# Fitting a nanobody to a bacterial MmcQ/YjbR protein

The starting design is a nanobody that sets all three of its binding loops, CDR1 to CDR3, against a bacterial DNA-binding protein of the MmcQ/YjbR family. None of these binders has been made or assayed; every structure and outcome is a prediction.

Target sequence: MRTFDNEWTFQVFEDHPSFFTKRMFGGLAVYLFGRQMMLLVEPTKTGRWKWHGVLICTEHAHQPALIEEFPQLAPHDILKKWLYIDSRHKDFELTMERVAEAIARDDQRFGIHPRPRKERVGSRSRRQKP

Starting nanobody: QWQLVESGGGLVQAGGSLRLSCTASGRIMLFGNAGWYRQTAGNEREWVAFIRSRSKTKYADSVKGRFTISRDNAKNTVYLQMNSLKPEDTAVYYCARGLNSNYEDPGKAYWGQGTPVTVSS

Computed backbone of the complex, before any changes:
């Protein structure tokens, strides 16, 4: 099975009962507490992107507070609703250790639910996202 | 901004013991999986021991029962206790941190610079 360079970023919580990972579009999605917390990305010969780093999954409304606390994170250039840090960033390891510890404490500013939840109306008008 | 510092190597007679240490300098300890590897001249680096963040361990068959990997997170340190040393254990020993699950053939990891161990007969 293919491994990712930055698997160490989730190893502090990988033994938690709610932990699992899933391959997604050439990356590795990381789940905890029922939420998608991170997506590890790196280039492959078959991959479609040049990124090497970690996307931090969050609802858009949490980005300003998270960037204030973790100034090394920034909205991703393409996936702008999520935050990103490149693995070559000089503070990558420090930042990811602090982020992983916050995720492990179930900091509610991290993570997105895997599927939208709506009332009984089959539920999906595609509202404007912030 | 940080680095791994290995220590504890040296010359020892067969049957003796050494304790290797791998300390992350600076404020940040890469938590998670760690391991020890060794290399002799002209050969590929070989895996020796592996420890998960929660202390589950694995060992290469050639060292089982003689070597023990352990960690002290308060000191940012991973250890390799080597007992009943044999001349075949002579190598440069490398600490690795941030290992992925494929520890026998690791991808990217954070490596120390190596500490030589010589076991004389």
């Amino acid at each position: 099975m293919r491994t990712f360079d930055n698997e160490w970023t989730f190893q502090v919580f990988e033994d938690h009962p709610s932990f699992f990972t899933k391959r997604m579009f050439g990356g590795l999605a990381v789940y905890l507490f029922g939420r998608q917390m991170m997506l590890l990305v790196e280039p492959t010969k078959t991959g479609r992107w040049k990124w090497h780093g970690v996307l931090i999954c969050t609802e858009h409304a949490h980005q300003p507070a998270l960037i204030e606390e973790f100034p090394q994170l920034a909205p991703h250039d393409i996936l702008k609703k999520w935050l990103y840090i490149d693995s070559r960033h000089k503070d990558f390891e420090l930042t990811m250790e602090r982020v992983a510890e916050a995720i492990a404490r179930d900091d509610q500013r991290f993570g997105i639910h895997p599927r939208p939840r709506k009332e009984r109306v089959g539920s999906r008008s595609r509202r404007q996202k912030p | 901004q940080w680095q791994l510092v290995e220590s504890g190597g040296g010359l020892v007679q067969a049957g003796g013991s050494l304790r290797l240490s791998c300390t992350a300098s600076g404020r940040i300890m890469l938590f998670g999986n760690a391991g020890w590897y060794r290399q002799t001249a002209g050969n590929e680096r070989e895996w020796v021991a592996f420890i998960r963040s929660r202390s589950k361990t694995k060992y290469a068959d050639s060292v089982k029962g003689r070597f023990t990997i352990s960690r002290d997170n308060a000191k940012n340190t991973v250890y390799l206790q080597m007992n009943s040393l044999k001349p075949e254990d002579t190598a440069v020993y490398y600490c690795a941190r941030g290992l992925n699950s494929n520890y026998e053939d690791p991808g990217k990891a954070y490596w120390g610079q190596g500490t030589p161990v010589t076991v004389s007969s």

Residues are numbered sequentially along each chain, not by an antibody scheme. The target's site is acidic, comprising a helix that carries Glu7, Trp8 and Gln11, its flanking loops, and a second helical stretch with Glu93 and Glu97. The binder's Asn33, Ser53 and Leu99 hydrogen-bond to target Gln11, and its Arg52 forms salt bridges with target Glu14 and Asp15. Binder Asn100 and Ser101 meet target Glu7, while binder Tyr110 rests against target Trp8 and Glu93.

Each round makes replacements in the current lead, the best binder so far, and is judged against it.

## CDR1 and CDR3 along the N-terminal helix

Round 1: What does Asn33→Asp in CDR1 do?

Result: Predicted binding is greatly reduced. Asn33 lies against target Gln11 and hydrogen-bonds to it through the binder's backbone, whereas the aspartate variant cannot be placed reliably on the target. The two side chains are nearly the same shape, so the added charge is the likely cause.

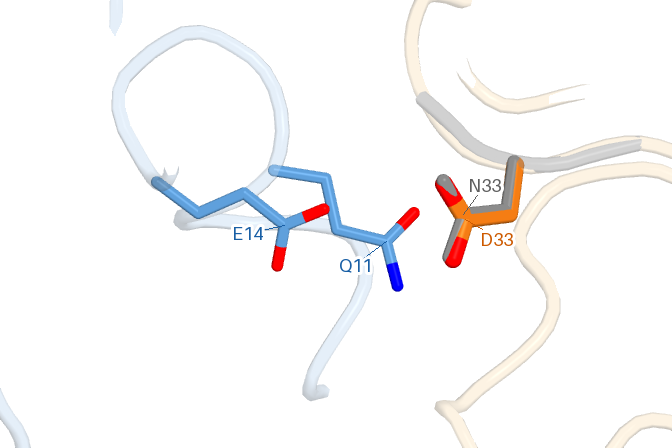
Asn33→Asp, laid onto the earlier design's pose, with the old side chain gray, the new one orange and target Gln11 and Glu14 blue. The close-ups each come from a single predicted structure, whose polar contacts are dashed; a bond that most other predictions lack is treated as absent in the text.

Round 2: What about Asn33→Tyr together with Ser101→Arg in CDR3?

Result: The modelled interface improves, and this variant becomes the current lead. Tyr33 spreads across target Glu7, Trp8, Gln11 and Glu14, hydrogen-bonding to Glu14. Arg101 keeps serine's backbone hydrogen bond to target Glu7 and adds a salt bridge to it. Elsewhere, binder Lys56 pairs with target Asp15 and binder Asn100 bonds to the backbone of target Phe4, though binder Leu99 loses its bond to Gln11. Both replacements look useful, but this round cannot separate their effects.

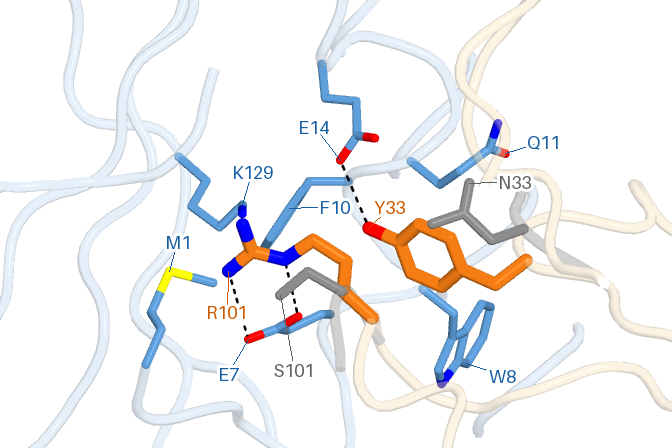
Asn33→Tyr and Ser101→Arg, with target residues including Glu7, Trp8, Gln11 and Glu14.

## CDR3 near the target's N-terminus

Round 3: How does Asn100→Thr fare?

Result: It is predicted to weaken binding. Asn100 touches target Thr3 and Glu7 and hydrogen-bonds to the Phe4 backbone. Threonine keeps only the Thr3 contact, and binder Tyr110 stops packing against target Glu93. The shorter, branched side chain probably cannot reach where the amide does.

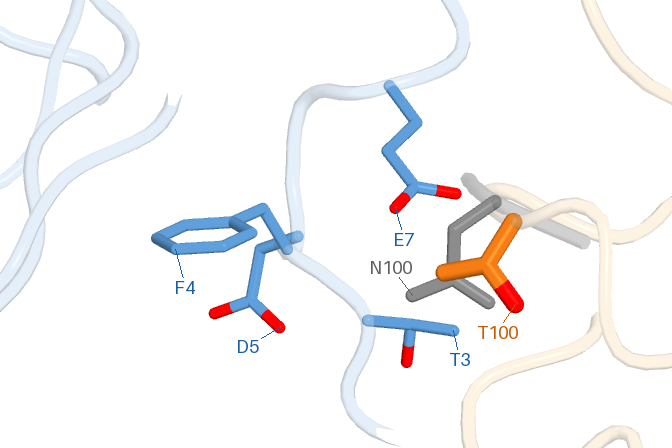
Asn100→Thr beside target Thr3, Phe4, Asp5 and Glu7.

Round 4: What follows from Gly98→Leu?

Result: Predicted binding is improved, and Leu98 is carried forward. Glycine and leucine both merely graze target Trp8, so direct contacts do not explain the gain. Replacing a flexible glycine may steady the loop.

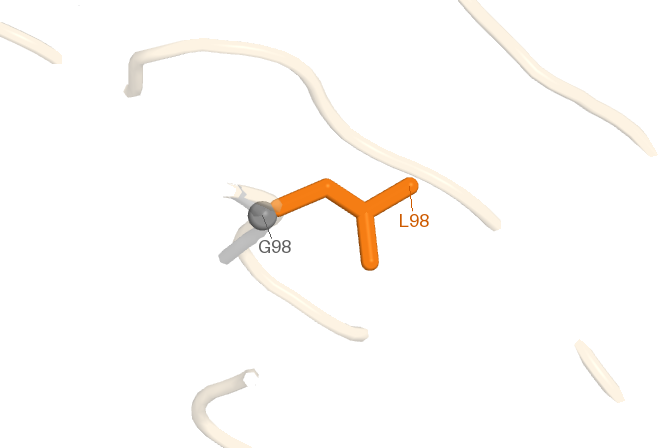
Gly98→Leu, with no target residue near enough to be drawn.

Round 5: What happens with Asn100→Asp?

Result: The modelled interface deteriorates sharply. In the current lead, Asn100 sits against target Thr3, Phe4 and Glu7 and bonds to the Phe4 backbone. Aspartate holds no lasting contact, and neighbouring binder Arg101 loses its backbone bond to Glu7. A carboxylate cannot donate a hydrogen bond as an amide can, and this acidic surface probably repels it too.

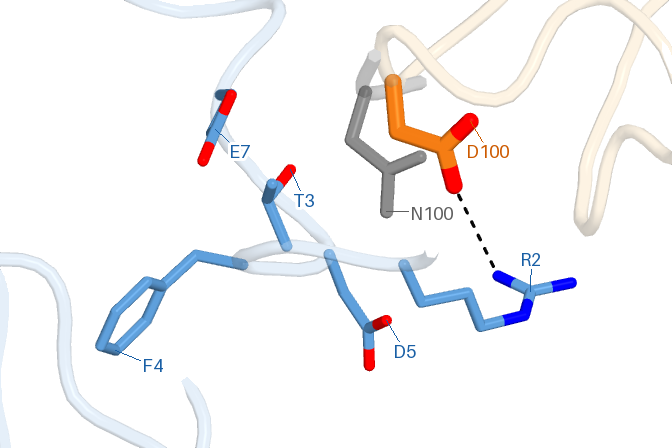
Asn100→Asp with target Arg2, Thr3, Phe4, Asp5 and Glu7.

## CDR2 and CDR1 around target Glu14

Round 6: What is the effect of Lys56→Tyr in CDR2?

Result: The variant is predicted to bind more weakly. Lys56 now only brushes target Glu14 and Asp15, and tyrosine finds no stable partner, although binder Arg52 gains a salt bridge to Asp15. A positive charge near these acids may help even without close contact.

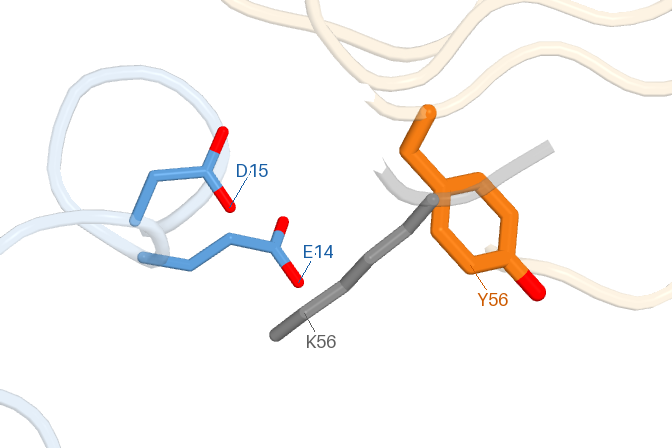
Lys56→Tyr with target Glu14 and Asp15.

Round 7: How does the design respond to Tyr33→Lys?

Result: Predicted binding falls steeply. Tyr33 covers target Glu7, Trp8, Gln11 and Glu14, with hydrogen bonds to Glu14 and the Glu7 backbone. With lysine, no dependable pose emerges. Since both charges fare badly here, the position seems to call for a neutral side chain that fits the helix, despite the surrounding acids.

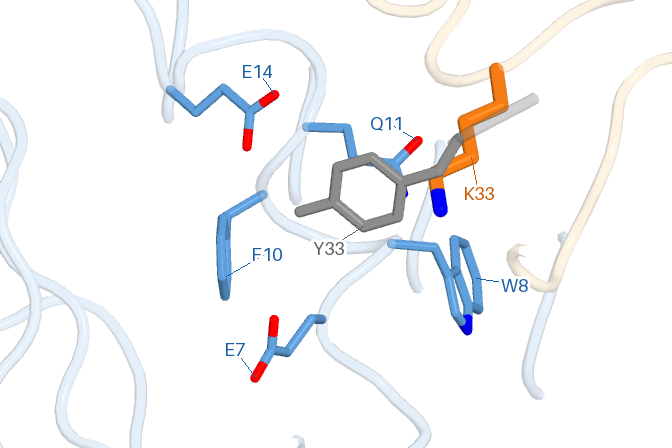
Tyr33→Lys with target Glu7, Trp8, Phe10, Gln11 and Glu14.

## CDR3 facing target Glu7

Round 8: What does Arg101→Asn do?

Result: It is predicted to weaken binding severely. Arg101 lies along target Met1 and Thr3, bonds to the Arg2 backbone, and holds Glu7 by both a salt bridge and a backbone hydrogen bond. Asparagine scarcely reaches Thr3, and binder Asn100 loses its Phe4 bond and Glu7 packing. New contacts from binder Phe31 to target Glu97 and binder Ser53 to target Glu14 evidently do not compensate.

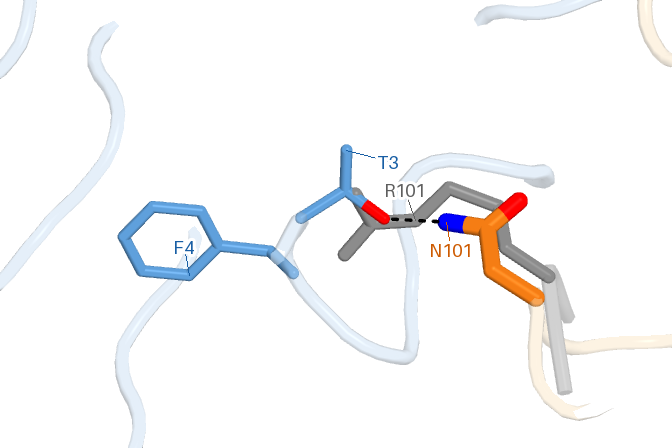
Arg101→Asn near target Thr3 and Phe4, with the old binder laid onto the new pose.

Round 9: And Arg101→Tyr?

Result: This variant is also predicted to bind far more weakly. Arginine's network gives way to a glancing contact with target Thr3. At target Gln11, a backbone hydrogen bond from binder Gly32 appears and that from binder Arg52 disappears. Serine, asparagine and tyrosine all lack arginine's combination of reach and positive charge, which is probably what suits target Glu7.

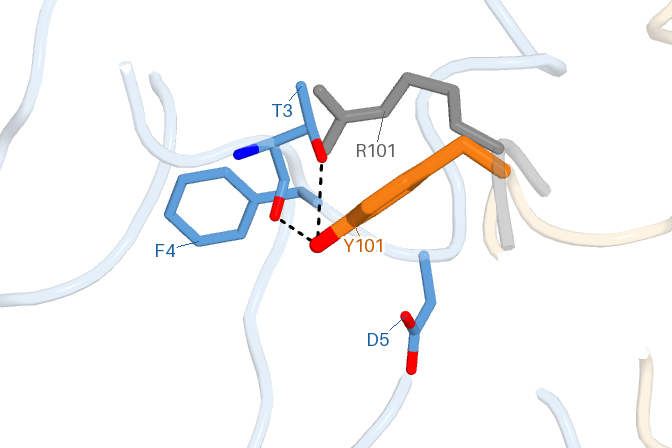
Arg101→Tyr near target Thr3, Phe4 and Asp5, with the old binder laid onto the new pose.

## The helix and its flanking loops

Round 10: What comes of pairing Tyr33→Asn with Arg52→Ser?

Result: The modelled interface deteriorates greatly. The replacements remove the ring that covers the target helix and the arginine that bonds to target Gln11 and forms a salt bridge with Glu14. The variant has no trustworthy pose. The starting design docks with Asn33, which hints that losing Arg52 matters, but its share is not isolated.

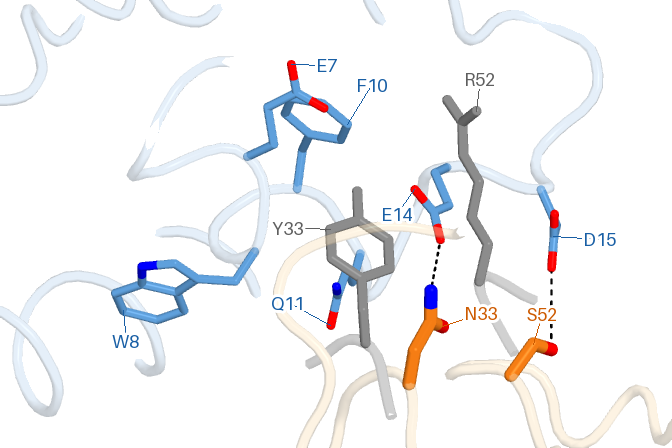
Tyr33→Asn and Arg52→Ser, with target residues including Trp8, Gln11, Glu14 and Asp15.

Round 11: How do Lys56→Ser in CDR2 and Asn102→Leu in CDR3 fare together?

Result: Predicted binding is much reduced. Serine gives up lysine's light contact with target Glu14 and Asp15. Leu102 settles against target Thr3, which asparagine only skims, but binder Arg101 loses its backbone bond to target Glu7. The missing charge, a disturbed CDR3 or both could be responsible.

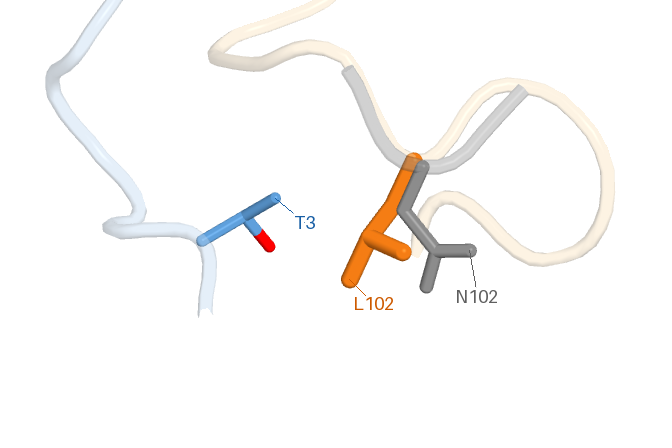
Asn102→Leu beside target Thr3.

## The surface around target Trp8

Round 12: What does Leu99→Met in CDR3 change?

Result: The design is predicted to bind more tightly and becomes the current lead. Like leucine, methionine rests on target Trp8 and shares a backbone-to-backbone hydrogen bond with it, but it also bonds to the backbone of target Glu7. Its unbranched, flexible side chain may let the loop sit more snugly.

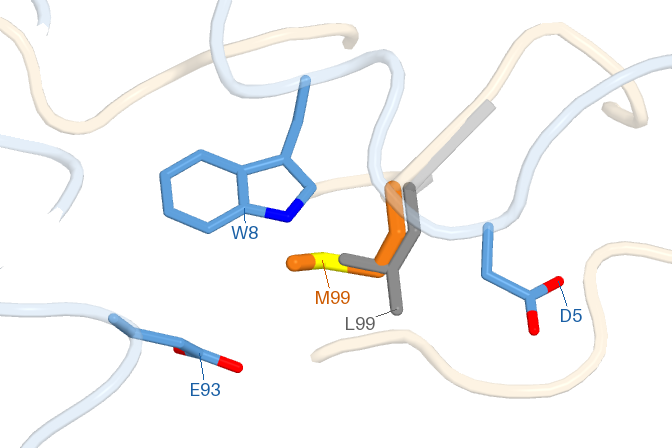
Leu99→Met with target Asp5, Trp8 and Glu93.

Round 13: What about Tyr33→Leu in CDR1?

Result: A large drop in predicted binding follows. Leucine still touches target Trp8 and Gln11 but loses tyrosine's contacts with Glu7 and Glu14, including the Glu14 hydrogen bond. Binder Arg52 also loses its backbone bond to Gln11. Hydrophobic bulk alone appears insufficient without the ring's breadth and hydroxyl.

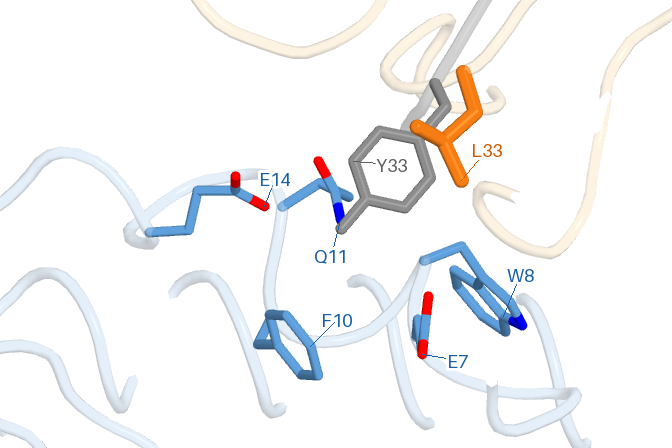
Tyr33→Leu with target Glu7, Trp8, Phe10, Gln11 and Glu14.

Round 14: How does Met99→Tyr compare?

Result: Predicted binding is essentially unchanged, so Met99 stays. Tyrosine keeps the packing and backbone bond at target Trp8 and extends to target Glu93, hydrogen-bonding to it. However, the backbone bond to target Glu7 goes, binder Tyr110 lets go of Glu93, and binder Tyr33 leaves Trp8. Gains and losses seem to cancel.

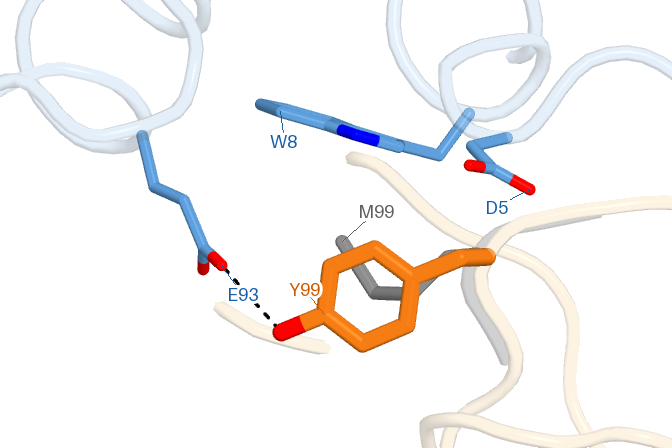
Met99→Tyr with target Asp5, Trp8 and Glu93.

Round 15: What happens with Met99→Phe?

Result: The modelled interface is about as good as before, and the current lead stands. Phenylalanine retains the contacts with target Trp8 and leans on target Glu93, while the Glu7 backbone bond and binder Tyr33's contact with Trp8 are again lost. A ring here apparently trades one set of contacts for another.

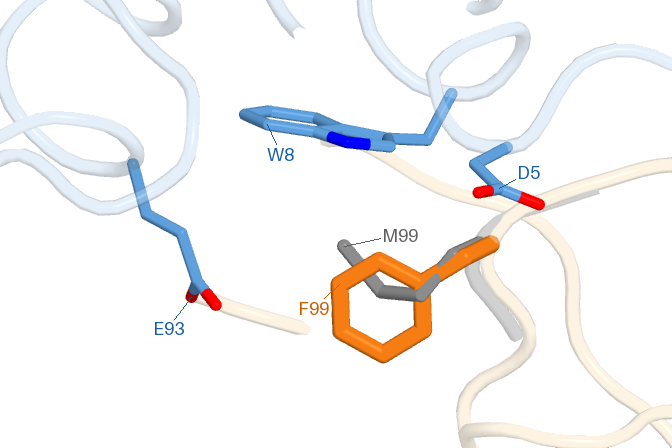
Met99→Phe with target Asp5, Trp8 and Glu93.

## The interface as a whole

The highest-ranked variant is that of round 12, which carries Asn33→Tyr, Gly98→Leu, Leu99→Met and Ser101→Arg. It is predicted to bind far more tightly than the starting design, and its interface is modelled with confidence.

Final nanobody: QWQLVESGGGLVQAGGSLRLSCTASGRIMLFGYAGWYRQTAGNEREWVAFIRSRSKTKYADSVKGRFTISRDNAKNTVYLQMNSLKPEDTAVYYCARLMNRNYEDPGKAYWGQGTPVTVSS

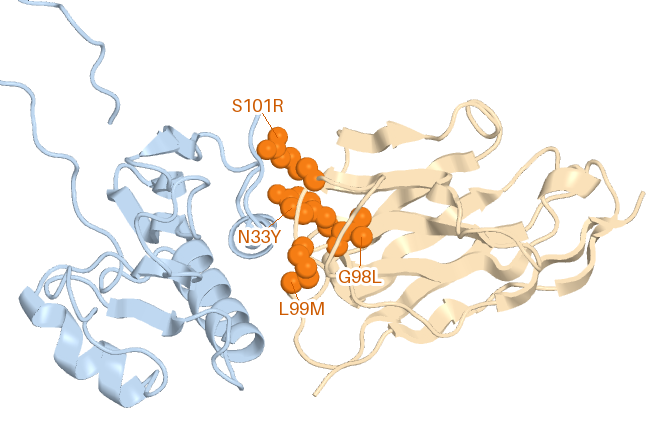
The whole final complex, with the target pale blue, the binder pale orange and the side chains that differ from the start as orange spheres.

What does this target want from a binder? The predictions favor a close fit to its N-terminal helix, surrounded by positive charges. Binder position 33 does best with tyrosine, which spans the helix and bonds to target Glu14. Position 100 suits a neutral amide that bonds to the target's Phe4 backbone, and position 101 an arginine paired with target Glu7. At position 99, against target Trp8, methionine ranks above leucine, and aromatic rings do about as well as methionine. Leucine is preferred to glycine at 98, for reasons the contacts leave open.

Around this core, the final model has salt bridges from binder Arg52 to target Glu14, and from binder Arg27, Arg97 and Lys108 to the target's Glu93–Glu97 patch, though none of these binder residues is varied alone. The predictions also favor keeping binder Lys56. They argue against aspartate at 33 or 100, lysine or leucine at 33, threonine at 100, and trading Arg101 for a neutral residue. Even on this acidic target, positive charge appears to help only where the side chain also fits.